Binder design against a bacterial DUF262 domain-containing protein

Target sequence: MQKKFTAKIVQISDIVEWYSKGEINYSPKYQRNSVWNDNAKSYLIDTIIRGMPIPPIFLHQRVDISTRKNNREVIDGQQRLRAIIDFVHNESFNIMKKHNQDVGGMYFSQLDDDFKKEVLQYEIIAQVINEESDSVIYDMFSRLNSN

Starting minibinder sequence: SDDFDSEDELIDAARSLLVEMRPLLIRLIRRLGNRDVPSERRARYLRVFQEASRVVEPFFLRADEDDGYAGVDEDEFFRLRYAVRQAREVLAED

Modelled complex:
């Protein structure tokens, strides 16, 4: 029986933890090579701070039997996750003033605690599929990119 | 006169709908995870959730855009408004 994506709610704090532990990986085989600039990244962070939705991310999850840990490969949403990780963990860009007058010019660590909490506790919708073949994932990836 | 006299007015209206949609999407996910939901209701929640997710996507910034809402037109706005209504209706039928 072909497996299907299961929708789950994941906090940004969970994403950052997975990244820091090497438990989530970007996969170039399902991703265009375009990389967001800081303007696009800042716009996504502003969307999060304003409480607006972002599109679901799509993950392929595999169990590594030797370590007994999950590893997650990003099928879709790589640039959105890069923006989140770059803001929260790497602090490699700030929010642009043109996107948000209240927090413009701030890196994550410069935000008031209330804004930090809003970002870390922001719930992302993740579509997760477990232990699927590359050919099925490639077909799904092609459909997601045809938008 | 005109419902949307400027791109900024359209964008502001879309932002309001997006803020409204987010809790609806979360409620739909919770219903999909509830084991007590009958199969036929689960399928309807899934279809509404998938359509709502797809409708939200055009409101995101492409890598080269200064404003992720640039190029949003009235058709995209009306699809968003309809998706919000559909999500509310399916959640209310419980």

All structures and outcomes here came from computational prediction, and no affinity was measured.

Candidate 1. Mutating aspartate 67 to glycine, in a binder loop, was predicted to be beneficial. Asp67 had only grazed target Asn39, while Gly67 lay lightly against target Asn39, Tyr43 and His99. Shedding a charged side chain may have let the loop settle closer. This became the parent sequence.

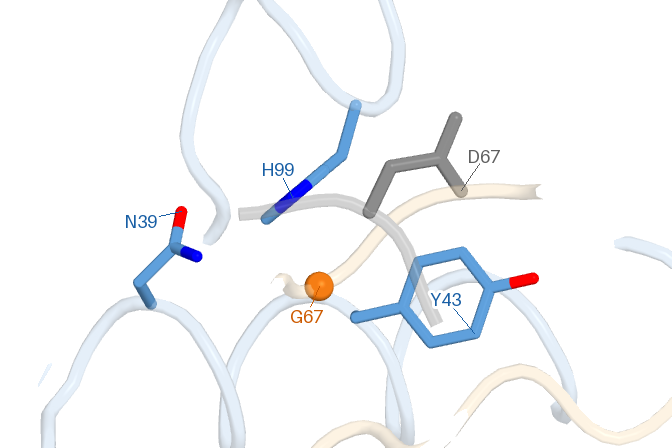
Aspartate 67 to glycine near target Asn39, Tyr43 and His99, with the old side chain gray, the new one orange and target residues blue. The close-ups each come from a single predicted structure, whose polar contacts are dashed; the text follows the consensus of the predictions, so the two can differ.

Candidate 2. With valine 19 to proline, in binder helix 1, predicted binding was greatly reduced. Val19 had made only faint contact with target Arg50, Gly51 and Met52, and the mutant could not be placed reliably on the target. Proline lacks a backbone NH and may have distorted the helix.

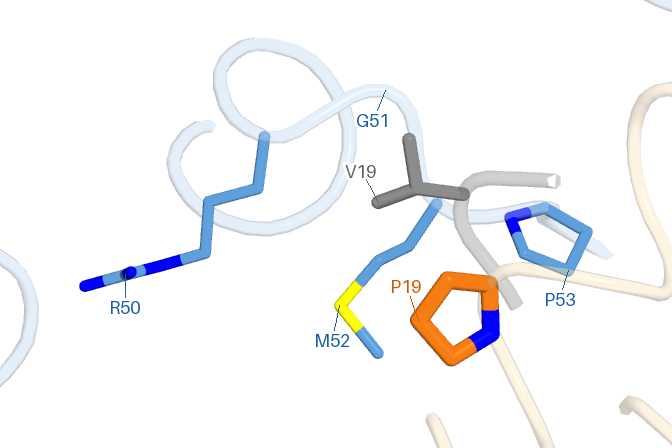
Valine 19 to proline, with target Arg50, Gly51, Met52 and Pro53.

Candidate 3. The loop mutation glycine 67 to tyrosine was predicted to be neutral. In place of glycine's glancing contacts, Tyr67 hydrogen-bonded to target Asn37 and packed against target Asn39 and Ala40. Since such different residues fared alike, the earlier gain probably came from removing aspartate. Gly67 was kept.

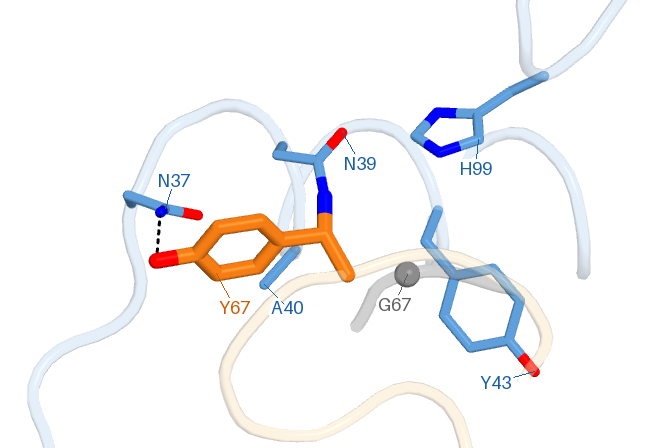
Glycine 67 to tyrosine, with target Asn37, Asn39, Ala40, Tyr43 and His99.

Candidate 4. Changing leucine 18 to phenylalanine in helix 1 was predicted to be strongly deleterious. Leu18 had rested on target Met52 and Pro53, whereas the mutant had no dependable binding mode. The ring preserved hydrophobicity but may have been the wrong shape for this patch.

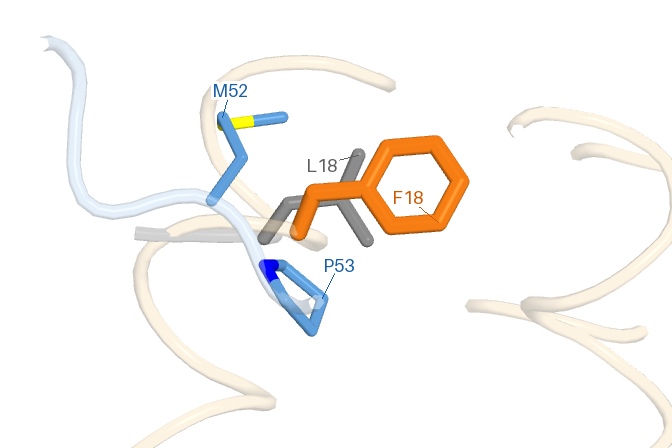
Leucine 18 to phenylalanine beside target Met52 and Pro53.

Candidate 5. The binder carrying phenylalanine 49 to leucine, in helix 2, was predicted to bind more weakly. Phe49 had packed against Ile125 on a target strand, but Leu49 merely brushed target Gln127. Binder Ile26 also lost its packing on Ile125, suggesting that the larger ring helped hold this hydrophobic cluster together.

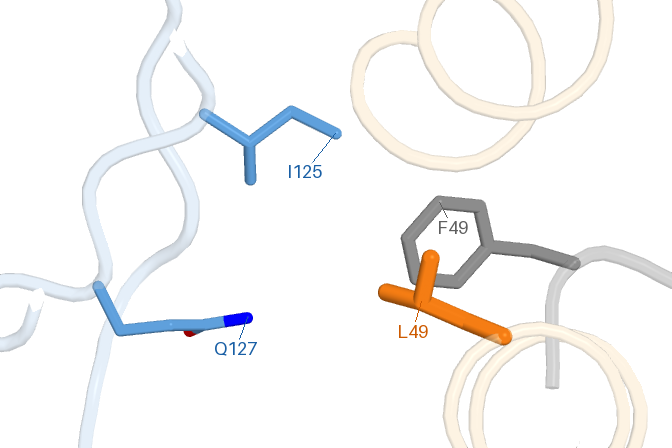
Phenylalanine 49 to leucine, with target Ile125 and Gln127.

Candidate 6. Predicted binding was reduced by leucine 25 to phenylalanine, in helix 1. Leu25 had lightly touched target Pro53 and Ile125. Phe25 packed more fully on Pro53, but binder Ile26 again lost its hold on Ile125. The added bulk may have gained one contact at a neighbor's expense.

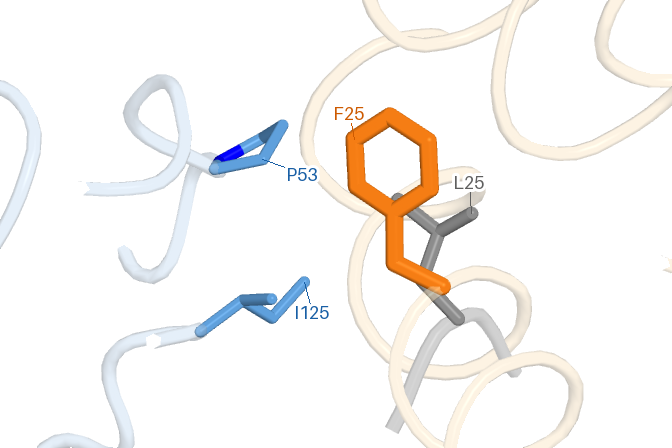
Leucine 25 to phenylalanine near target Pro53 and Ile125.

Candidate 7. Arginine 22 to tyrosine, also in helix 1, was predicted to be strongly deleterious. Arg22 had lain against target Met52, Pro53 and Tyr122 and hydrogen-bonded to the backbone of target Glu123. Tyr22 kept that bond and traded Met52 for Ile125, but the binder shifted.

Binder Leu25, Ile29 and Arg30 gained packing on target Ile125, Lys8 and Ile9, respectively, and binder Arg15 moved away from the like-charged target Arg50. However, binder Leu18 came off both Met52 and Pro53, a loss that probably outweighed those gains.

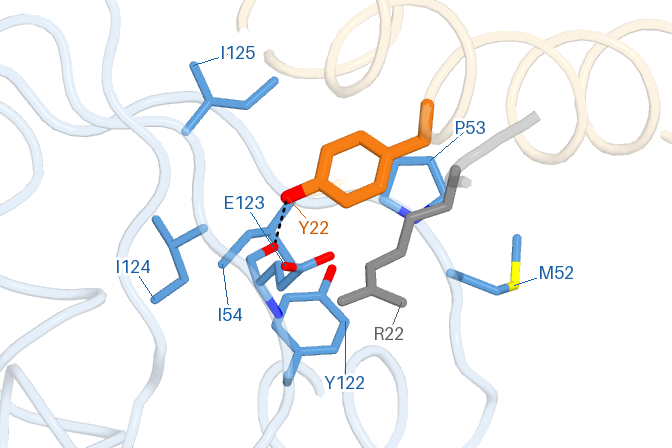
Arginine 22 to tyrosine, with target Met52, Pro53, Tyr122, Glu123 and Ile125.

Candidate 8. Aspartate 66 to asparagine, in helix 2, left predicted binding unchanged. Asp66 had formed a backbone hydrogen bond to target Asn39, while Asn66 made no consistent contact with the target. Neither that bond nor the negative charge appeared essential, and Asp66 was kept.

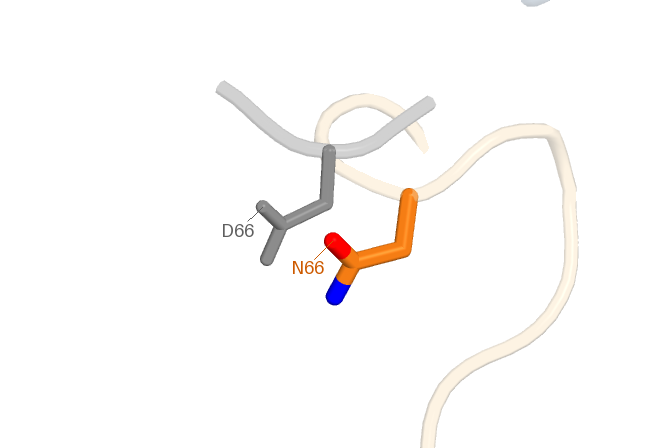
Aspartate 66 to asparagine, with no target residue close enough to be drawn.

Candidate 9. Replacing aspartate 64 with tyrosine in helix 2 was predicted to be neutral. Asp64 had just reached target Trp36, and Tyr64 packed against it. Aromatic rings often pair well, but this contact brought no evident benefit, so the parent sequence stood.

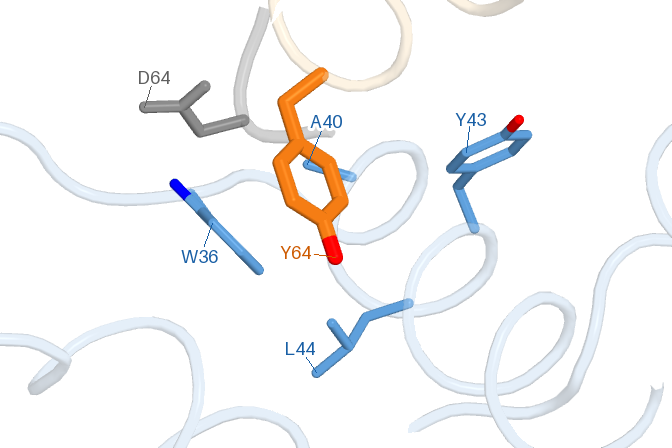
Aspartate 64 to tyrosine near target Trp36, Ala40, Tyr43 and Leu44, with the old binder laid onto the new pose.

Candidate 10. The helix 1 mutation valine 19 to alanine was predicted to weaken binding greatly. Valine's light contacts with target Arg50, Gly51 and Met52 gave way to a complex too uncertain to interpret. Alanine suits helices, so helix disruption could not account for both losses at this position. Valine's size or shape seemed to matter.

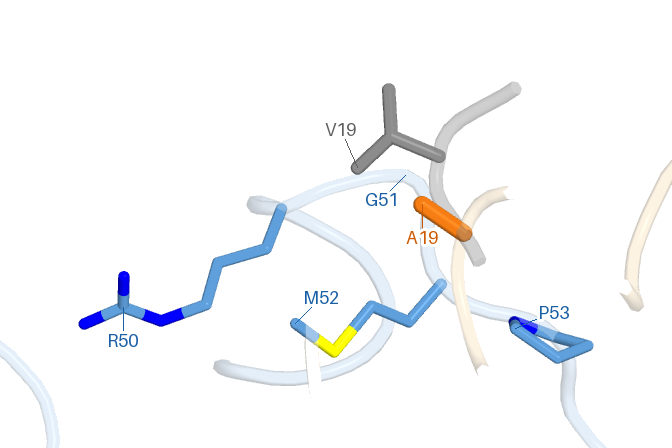
Valine 19 to alanine, with target Arg50, Gly51, Met52 and Pro53.

Candidate 11. For valine 19 to tryptophan, predicted binding was sharply reduced. No trustworthy arrangement emerged with the large indole where valine had skimmed target Arg50 to Met52. Both smaller and larger side chains had now fared badly, hinting at a close steric requirement, although valine's sparse contacts did not explain such sensitivity.

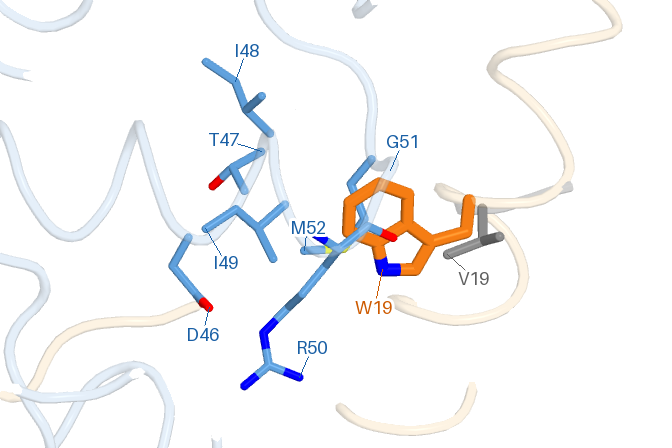
Valine 19 to tryptophan near target Asp46 through Met52, with the variant laid onto the earlier design's pose.

Candidate 12. With arginine 22 to asparagine, the binder was predicted to bind more tightly. Asn22 gave up arginine's contacts with target Tyr122 and Glu123 but retained the packing on Met52 and Pro53. It also packed against target Gly51 and hydrogen-bonded to its backbone. A short amide seemed to fit this target loop better than either the long arginine or the bulky tyrosine. The mutation joined Gly67 in the parent sequence.

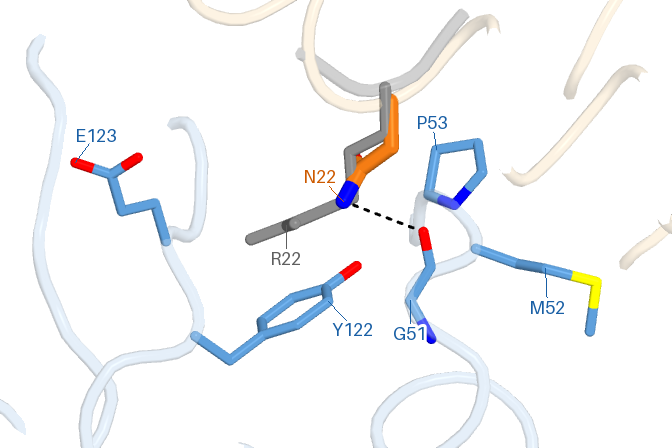
Arginine 22 to asparagine, with target Gly51, Met52, Pro53, Tyr122 and Glu123.

Candidate 13. Valine 19 to proline, now in the Asn22 parent sequence, was predicted to be strongly deleterious. Val19 had still only skirted target Arg50, Gly51 and Met52, and the mutant again could not be positioned with confidence. The nearby hydrogen bond from binder Asn22 evidently did not make valine dispensable.

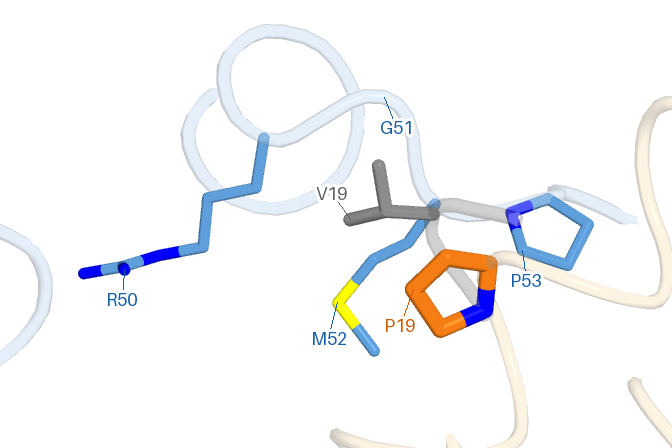
Valine 19 to proline beside target Arg50, Gly51, Met52 and Pro53.

Candidate 14. Predicted binding fell steeply with leucine 18 to isoleucine, in helix 1. Leu18 had packed on target Met52 and Pro53, and its replacement left no reliable model of the complex. Isoleucine matches leucine in size but branches closer to the backbone. Together with the phenylalanine result, this suggested that the site required leucine's particular shape.

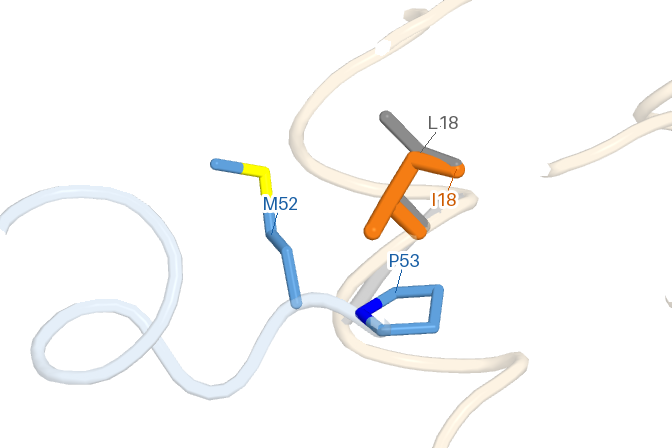
Leucine 18 to isoleucine near target Met52 and Pro53, with the variant laid onto the earlier design's pose.

Candidate 15. Aspartate 64 to leucine, in helix 2, was predicted to be beneficial. In this parent sequence, Asp64 had hydrogen-bonded to target Trp36, whereas Leu64 packed against both Trp36 and Ala40. Binder Phe60 left target Pro53 and gained target Leu44 and Arg80. Binder Gly67 lost a backbone hydrogen bond to target His99, while binder Gly68 formed one to target Tyr43.

Leucine may have filled this nonpolar patch better than tyrosine, which had packed only on Trp36, although the two were tested in different parent sequences. The mutation was kept.

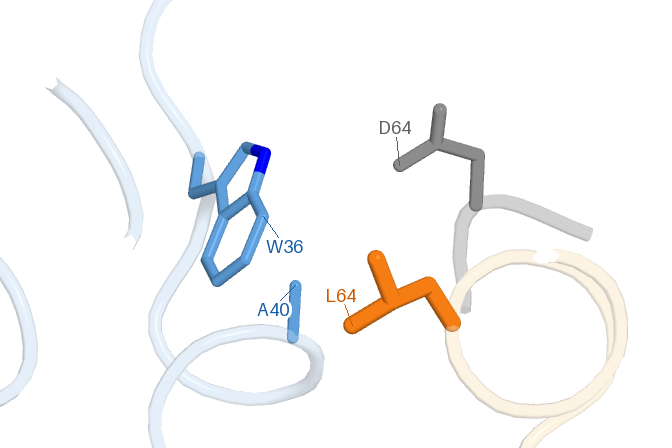
Aspartate 64 to leucine near target Trp36 and Ala40, with the old binder laid onto the new pose.

Candidate 15 was the best design overall, combining Asn22, Leu64 and Gly67. Its interface was modelled with confidence, and its predicted binding was greatly improved over the start.

Final sequence: SDDFDSEDELIDAARSLLVEMNPLLIRLIRRLGNRDVPSERRARYLRVFQEASRVVEPFFLRALEDGGYAGVDEDEFFRLRYAVRQAREVLAED

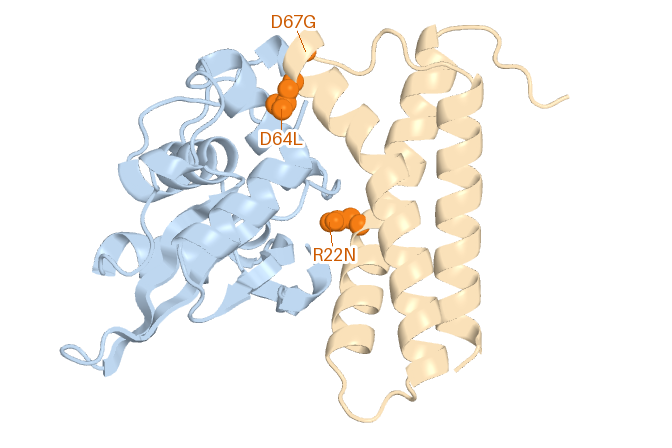
The whole final complex, with the target pale blue, the binder pale orange and side chains that differ from the start as orange spheres.

The predictions favored a closely fitted, largely hydrophobic interface. At the target's Gly51 to Pro53 loop, they favored leucine at binder position 18, valine at 19 and a short, hydrogen-bonding asparagine at 22, with Leu25 also resting on Pro53. Along the target strands, binder Ile26 and Ile29 covered Ile9 and Ile125, and the aromatic Phe49 added to the Ile125 cluster. Binder Arg30 formed a salt bridge with target Glu123, although its contribution was not tested.

On helix 2, binder Phe60, also untested, packed against target Leu44, Ile54, Pro55 and Arg80, and the predictions favored leucine at 64 against target Trp36 and Ala40. Binder position 66 tolerated aspartate or asparagine, and 67 did better with either uncharged residue tried. The changes to avoid were aromatic rings at binder positions 18, 22 and 25, isoleucine at 18, any of the tested replacements for Val19, and shrinking Phe49 to leucine. Added contacts brought no predicted gain when binder Leu18 or Ile26 lost its packing in return.